Target, flavin reductase from Micromonospora: MTDGAERPGVRADEHAPTTPGWNCGSCGEEWPCATKRGRLLAEYGGDRAMLSVYLGSCLAAATEDLRTAPVMSLQDRFIGWIPRRR

Starting antibody Fv, each chain numbered sequentially: VH: EVQLQESGPGLVKPSETLSLTCTVSGDPDSIQNWNWIRQPPGRALEWMGYIMSFGIKLYSLSLRSRITISRDTSKNQYSLRLSSVTAADTAMYYCALLSPKPDNKDYWGQGTTVTVSS VL: DIVLTQSPSSLSASVGDRVTITCRASESILWWDYSFLHWFQQKPGKAPKLLIYLMDVLPSGVPSRFSGSGSGTDFTLTISSLQPEDFATYYCQQDFTRPATFGQGTKLEIK

Backbone model:
């Protein structure tokens, strides 16, 4: 198994956060990155409320690590992007 | 279906370390975070902390200096260590999964009682 | 930290009654459209069970007689017509930007 030269969608394609910086370990963008957001919406299958509980837990942990970030910015980043209506 | 089982010693001496293990069976890919929650006899629930599937941890402020939660990635197990215990740590201890994806319901172990006594 | 205060501490009621239980947070836990306030039910000798999350969302399998409402600090659990299996202790919980906390509990007893 190689990194980007072999098969995508294994460990290198996990899009998990690194800590304490909370950047995506796969793409380097702020977590949750665009790829992770799309996967989370699919995995929760329209249960936006339960997704908000999960990401709220992530936000609580991230707030402990990202102490210099504005709270409203972290709120928007972790849960504000979730679609409210369809 | 997801099932949880707590295990560990039921009796711990004061000043020693309480150690518990939670073993999870069922679909491990649905598991997002693992909580430890305790309840002293006749008292309210107390959230202790969690660990997430990617290893991120958060602890209650009152326990932060004494608690460690960890996961054994090879075994679908995660553990609780609470150091320097006193009689106030006597409680029923639960592990719980509060955000499993497939059915969006919570899962709890049946609980294990830990008594801190000489 | 965020303190959750439940009222009443205990309550006696009859089957068929409408019951309300309140939970007050020491600071707002409303964030955009979400109040990060959850309710759990616990029967004697049993582990707790999630009853309501994000103030007013019922998990699959929870009877529709349970409902939640509230604001950023004041929250209410309502049971519209009490059934024999509803006699239990109820806890509110928050998990808003800081470590989670539980309220002290409300014991609902049969009259």
């Amino acid at each position: 198994m190689t990194d980007g030269a072999e098969r995508p969608g294994v460990r290198a394609d996990e899009h998990a956060p690194t800590t304490p910086g909370w950047n995506c370990g796969s793409c380097g963008e702020e977590w949750p990155c665009a790829t992770k957001r799309g996967r989370l919406l699919a995995e929760y299958g329209g249960d936006r409320a339960m997704l908000s509980v999960y990401l709220g837990s992530c936000l609580a942990a991230a707030t402990e690590d990202l102490r210099t970030a504005p709270v409203m910015s972290l709120q928007d980043r972790f849960i504000g992007w979730i679609p409210r209506r369809r | 279906e997801v099932q949880l089982q707590e295990s560990g010693p039921g009796l711990v001496k004061p000043s020693e370390t309480l150690s518990l293990t939670c073993t999870v069976s069922g679909d491990p890919d649905s598991i997002q975070n693992w909580n430890w929650i305790r309840q002293p006899p006749g008292r309210a629930l107390e959230w202790m902390g969690y660990i997430m599937s990617f290893g991120i941890k958060l602890y209650s402020l009152s326990l932060r200096s004494r608690i460690t939660i960890s996961r054994d990635t090879s075994k679908n197990q995660y553990s609780l260590r609470l150091s320097s215990v006193t009689a106030a740590d006597t409680a029923m201890y639960y592990c719980a999964l509060l955000s499993p994806k497939p059915d969006n319901k919570d899962y709890w172990g049946q609980g294990t009682t830990v008594t801190v006594s000489s | 930290d965020i303190v959750l205060t439940q009222s009443p501490s205990s309550l006696s009621a009859s089957v068929g009654d409408r019951v309300t239980i309140t939970c007050r947070a020491s600071e707002s836990i409303l964030w955009w459209d979400y109040s990060f306030l959850h309710w759990f039910q616990q029967k004697p000798g049993k582990a707790p069970k999630l009853l309501i999350y994000l103030m007013d969302v019922l998990p699959s399998g929870v009877p529709s007689r349970f409902s939640g409402s509230g604001s950023g600090t004041d929250f209410t659990l309502t049971i519209s017509s009490l059934q024999p299996e509803d006699f239990a202790t109820y806890y509110c919980q928050q998990d808003f930007t800081r470590p989670a906390t539980f309220g002290q509990g409300t014991k609902l007893e049969i009259k």

Nothing was measured experimentally; all structures and binding effects are computational predictions.

## Trial 1

Heavy-chain L58A with light-chain Y34F was predicted to impair binding severely. In the starting design, heavy-chain Leu58 lay against target Ala60, Ala61 and Glu64, and light-chain Tyr34 hydrogen-bonded to target Ser52. The mutations removed nonpolar bulk and a hydroxyl, but the variant could not be placed reliably, leaving the cause unresolved.

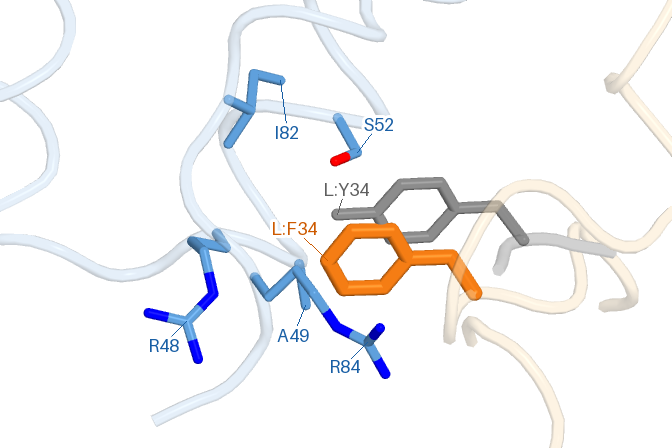
Light-chain Y34F near target Arg48, Ala49 and Ser52, with the old side chain gray, the new one orange and target residues blue. Each close-up shows one of several predicted models, with close polar atoms joined by dashes; the text counts only contacts that most of the models share.

## Trial 2

Computed binding went down sharply with heavy-chain F54Y/L58P and light-chain Y34H. Heavy-chain Phe54 had rested on target Ala16 and Pro17, and no dependable complex emerged for comparison. Proline may have distorted the strand carrying Leu58, though its effect was not isolated.

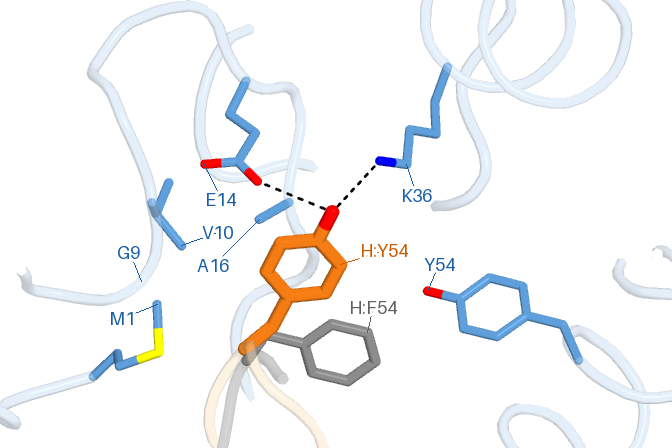
Heavy-chain F54Y near target Glu14, Ala16 and Lys36.

## Trial 3

Heavy-chain I56Y plus light-chain Y53W was computed to be strongly unfavorable. Heavy-chain Ile56 had contacted target Trp22, while light-chain Tyr53, a framework residue, covered target Ala49, Met50 and Val53. The larger rings may have crowded these sites, but the modelled complex was too uncertain to tell.

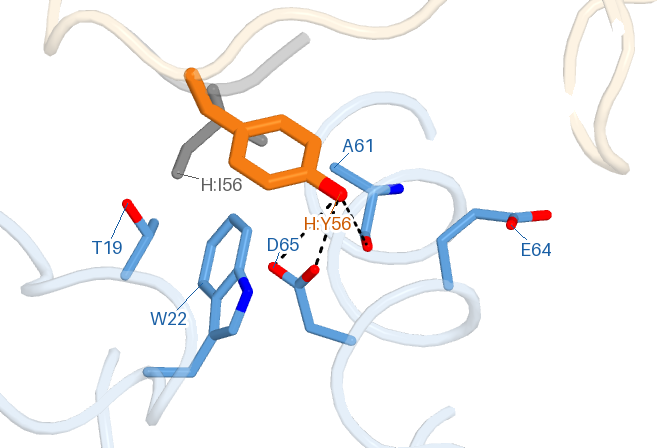
Heavy-chain I56Y near target Thr19, Trp22 and Ala61.

## Trial 4

Heavy-chain L58V with light-chain Y53K/F96I was expected to hurt binding badly. The mutations shortened heavy-chain Leu58, put a charge opposite target Met50 and Val53, and removed a ring that grazed target Gln75. No trustworthy arrangement emerged, and the starting sequence remained the best design so far.

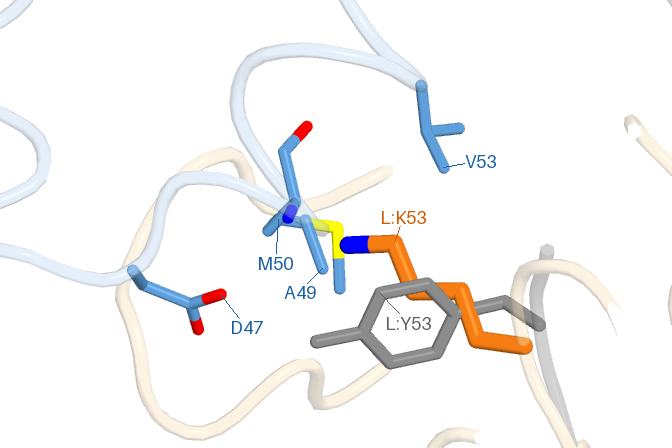
Light-chain Y53K laid onto the earlier design's pose, near target Ala49, Met50 and Val53.

## Trial 5

With light-chain F36V/T97S, computed binding went down. Phe36 had packed against target Ile79 and Thr97 against target Leu59, and neither smaller replacement kept a steady contact. The antibody shifted, gaining some packing elsewhere but losing the hydrogen bond from light-chain Trp31 to target Gln75. The shorter side chains probably could not reach their nonpolar partners.

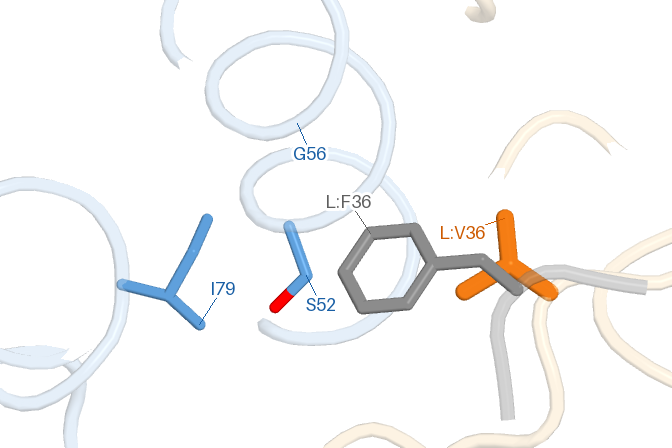
Light-chain F36V near target Ser52, Gly56 and Ile79.

## Trial 6

Heavy-chain S53D with light-chain W31F was predicted to improve binding, and both were carried forward. Where heavy-chain Ser53 had no lasting contact, Asp53 packed against target Tyr54 and hydrogen-bonded to it, as suits a carboxylate near a phenol. Light-chain Phe31 gave up tryptophan's hydrogen bond to target Gln75 but still lay against Gln75 and Ile79, adding Gly80. Either mutation could have supplied the gain.

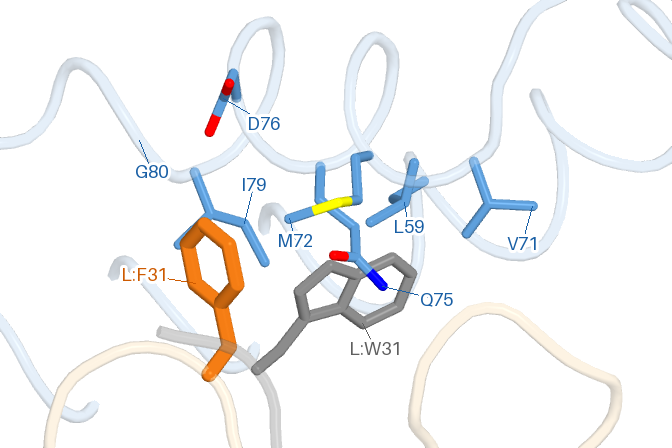
Light-chain W31F near target Gln75, Ile79 and Gly80.

## Trial 7

Light-chain F31L/D33L/L54F was computed to be far less favorable than the best design so far. It removed the ring lying on target Gln75, Ile79 and Gly80, took an acid from near target Arg84, and added bulk against target Ala49 and Val53. Without a reliable complex, the damage could not be traced.

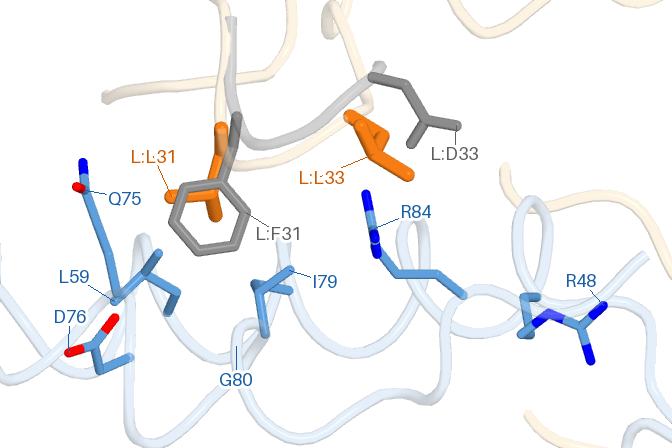
Light-chain F31L/D33L near target Gln75, Ile79 and Arg84.

## Trial 8

Computed binding went up with heavy-chain I31R/F54Y and light-chain Y34F, and all were kept. Heavy-chain Arg31, replacing an unengaged isoleucine, formed a salt bridge with target Glu43 and a hydrogen bond with target Tyr54, despite the like charge of target Lys36 nearby. Heavy-chain Tyr54 retained the ring's packing and added hydrogen bonds to target Glu14 and Lys36. Light-chain Phe34 extended its contact from target Ser52 to Arg48 and Ala49.

F54Y and Y34F had each appeared in a losing combination, which cast suspicion on the heavy-chain Leu58 mutations accompanying them.

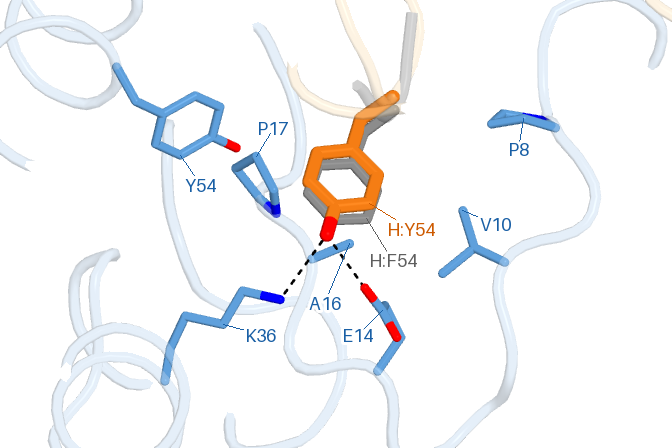
Heavy-chain F54Y near target Glu14, Ala16, Pro17 and Lys36.

## Trial 9

Light-chain F96L/A100W was expected to hurt binding. In this CDR-L3 pair, Leu96 only brushed target Gln75, where phenylalanine had packed, and Trp100 scarcely reached target Ser57 and Ala60. Light-chain Thr97 also left target Leu59. A new salt bridge from light-chain Arg98 to target Glu64 apparently did not compensate.

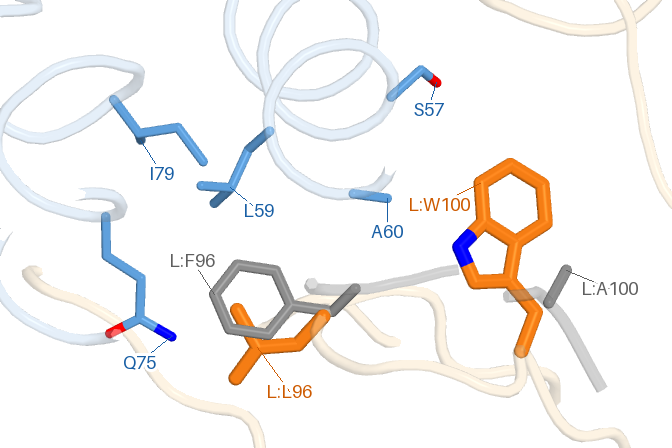
Light-chain F96L/A100W near target Ser57, Ala60 and Gln75.

## Trial 10

Heavy-chain Y54E with light-chain R98K was predicted to impair binding. Glutamate abandoned the tyrosine's contacts with target Glu14, Ala16, Pro17 and Lys36. It bonded instead to target Tyr54, which heavy-chain Asp53 released. Light-chain residue 98 stayed peripheral, so the lost heavy-chain tyrosine was the likelier cause.

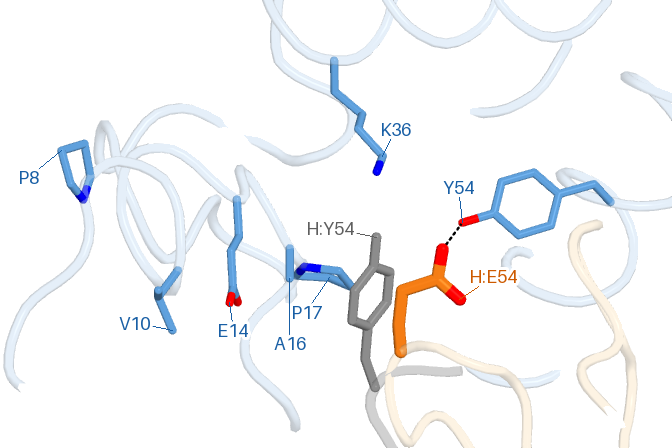
Heavy-chain Y54E near target Glu14, Pro17, Lys36 and Tyr54.

## Trial 11

Light-chain W32N/R98H/A100W left computed binding essentially unchanged and was not adopted. Trp32 had leaned on target Ile82 and Arg84, whereas Asn32 hydrogen-bonded to Arg84 and the backbone of target Ile79 and Ile82. Trp100 packed against target Ser57, His98 remained marginal, and light-chain Thr97 lost target Leu59. Gains and losses may have cancelled.

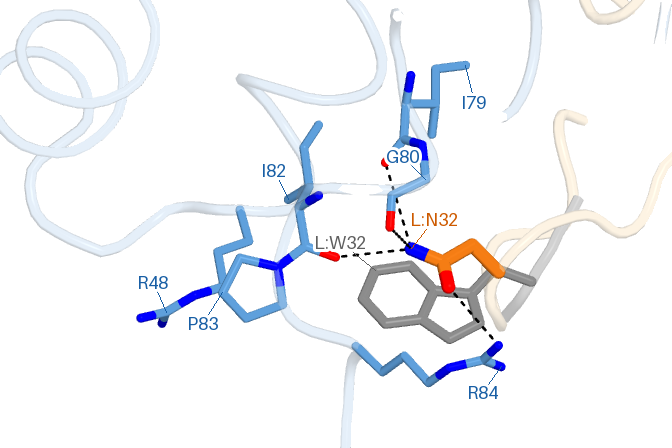
Light-chain W32N near target Ile79, Ile82 and Arg84.

## Trial 12

Heavy-chain I56F/N104V with light-chain W32D sent computed binding far down. No credible complex was available to explain it. As in trial 3, a ring replaced the isoleucine beside target Trp22, hinting at limited room. The light-chain aspartate also lacked asparagine's ability to donate hydrogen bonds to backbone carbonyls.

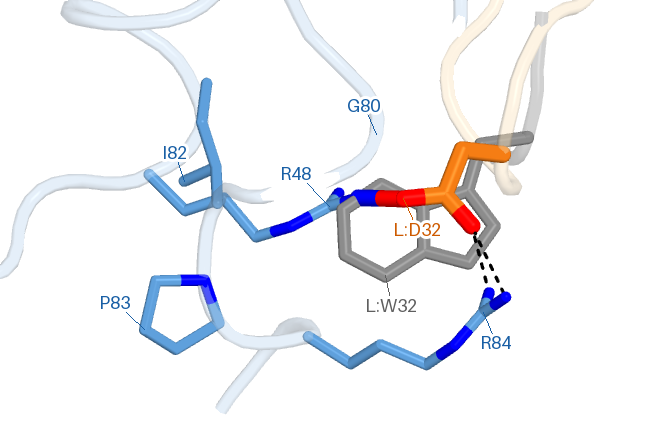
Light-chain W32D near target Gly80, Ile82 and Arg84.

## Trial 13

Heavy-chain K57I plus light-chain Y53K was computed to be highly unfavorable. The original residues only grazed target Ala61 and Met50, respectively, and neither replacement held a contact. Such small local losses explained little. Elsewhere, however, heavy-chain Asn33 and Tyr50 lost contacts with target Ser57, and heavy-chain Met52 with target Tyr54, suggesting a wider disturbance.

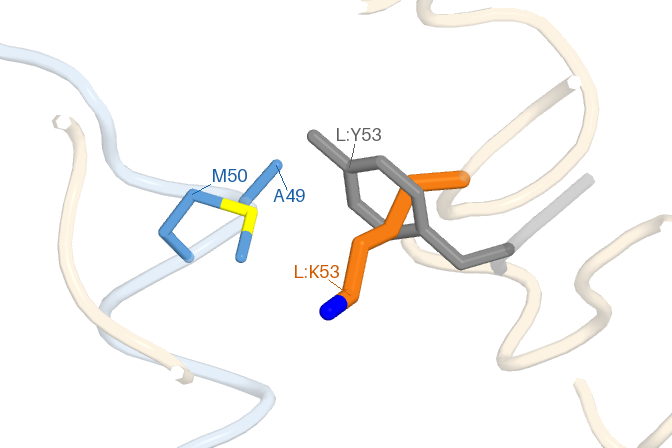
Light-chain Y53K near target Ala49 and Met50.

## Trial 14

Heavy-chain Y54F/L58M was expected to hurt binding. Met58 preserved leucine's packing on target Ala60 and Glu64. Phe54 lay against target Ala16, Pro17 and Trp31 but could not hydrogen-bond to Glu14 or Lys36. This suggested that the hydroxyl mattered, although heavy-chain Tyr50 also lost its packing on target Ser57.

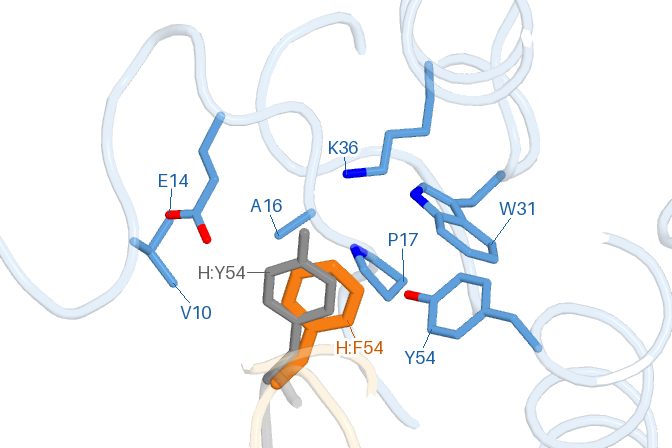
Heavy-chain Y54F near target Glu14, Pro17, Trp31 and Lys36.

## Trial 15

Light-chain W32N/V57I was expected to help binding and became the best design so far. Asn32 again traded tryptophan's packing for hydrogen bonds to target Arg84 and the Ile79 and Ile82 backbone, a plausible fit for a small amide. Ile57 only skimmed target Ala49 and Arg85. Light-chain Phe31 gained target Asp76, and light-chain Thr97 exchanged target Leu59 for a hydrogen bond to Gln75. Given trial 11, the net result of W32N appeared to depend on its companions.

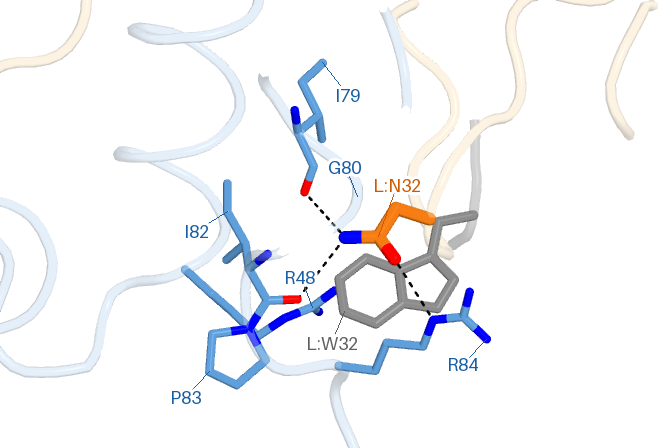
Light-chain W32N near target Ile79, Gly80, Ile82 and Arg84.

## Trial 16

Heavy-chain D103R with light-chain L30Y/R98H was predicted to be roughly neutral and was set aside. Heavy-chain residue 103 had no stable contact with either charge, while light-chain Tyr30 and His98 merely brushed target Arg84 and Ala60, respectively. These side chains seemed too peripheral to matter much.

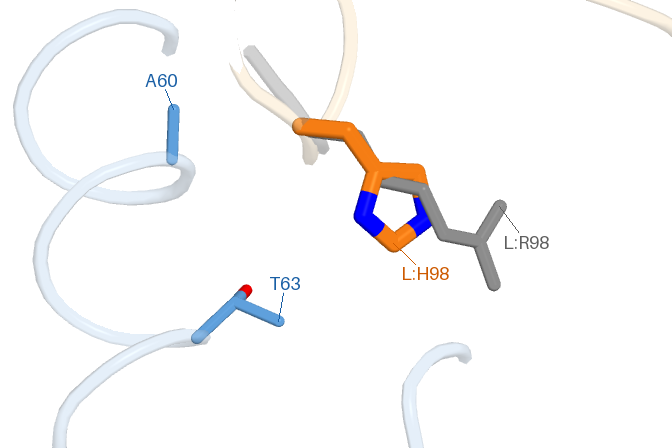
Light-chain R98H near target Ala60 and Thr63.

## Trial 17

Heavy-chain S99I/P100L/N104L with light-chain R98H was computed to be favorable and was kept. In CDR-H3, Leu100 retained proline's contact with target Met50, reached target Tyr54 and formed a backbone hydrogen bond to target Tyr44. Leu104 settled against Met50, which asparagine had hardly touched, and Ile99 approached it too. Nonpolar cover around the methionine plausibly drove the gain, since light-chain His98 remained marginal, but no mutation was isolated.

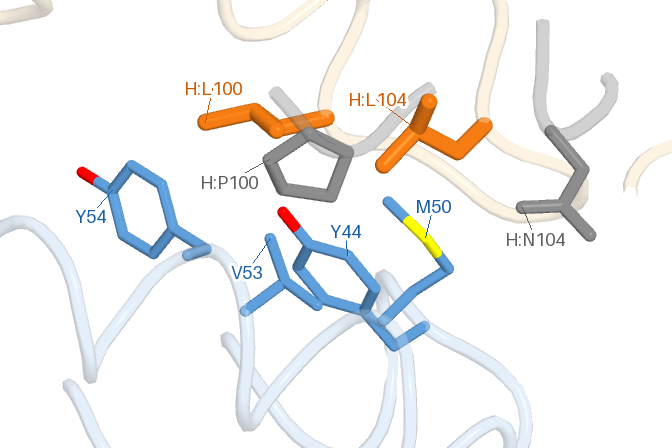
Heavy-chain P100L/N104L near target Tyr44, Met50 and Tyr54.

## Final design

The trial 17 design was the best overall, with predicted binding far better than at the start. It carried heavy-chain I31R/S53D/F54Y/S99I/P100L/N104L and light-chain W31F/W32N/Y34F/V57I/R98H.

Final sequence: VH: EVQLQESGPGLVKPSETLSLTCTVSGDPDSRQNWNWIRQPPGRALEWMGYIMDYGIKLYSLSLRSRITISRDTSKNQYSLRLSSVTAADTAMYYCALLILKPDLKDYWGQGTTVTVSS VL: DIVLTQSPSSLSASVGDRVTITCRASESILFNDFSFLHWFQQKPGKAPKLLIYLMDILPSGVPSRFSGSGSGTDFTLTISSLQPEDFATYYCQQDFTHPATFGQGTKLEIK

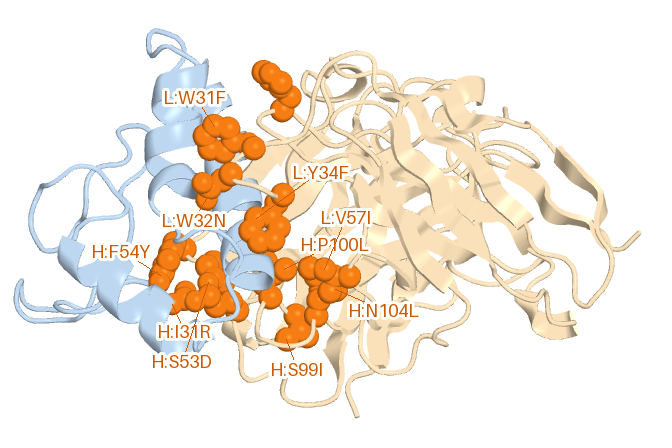
The whole final complex, with the target pale blue, the binder pale orange and side chains that differ from the start as orange spheres.

On the heavy chain, the predictions favored polar groups with specific partners: Arg31 for target Glu43, Asp53 for target Tyr54, and a tyrosine at 54 whose ring covered target Ala16 and Pro17 while its hydroxyl reached Glu14 and Lys36. They favored aliphatic side chains elsewhere, with Leu100 and Leu104 on target Met50, Ile56 on target Trp22, and Leu58 along target Ala60, Ala61 and Glu64.

On the light chain, they favored phenylalanines at 31, 36 and 96 around target Gln75 and Ile79, another at 34 beside target Arg48 to Ser52, and a small amide at 32 for the target backbone at Ile79 and Ile82. Light-chain Tyr53 and Leu54 covered target Ala49, Met50 and Val53.

The predictions disfavored combinations that replaced heavy-chain Leu58 or Tyr54, put a ring at heavy-chain 56, replaced light-chain Tyr53, or exchanged the light-chain rings at 31, 36 or 96 for aliphatic side chains. Because every trial combined mutations, each single-position preference remained an inference.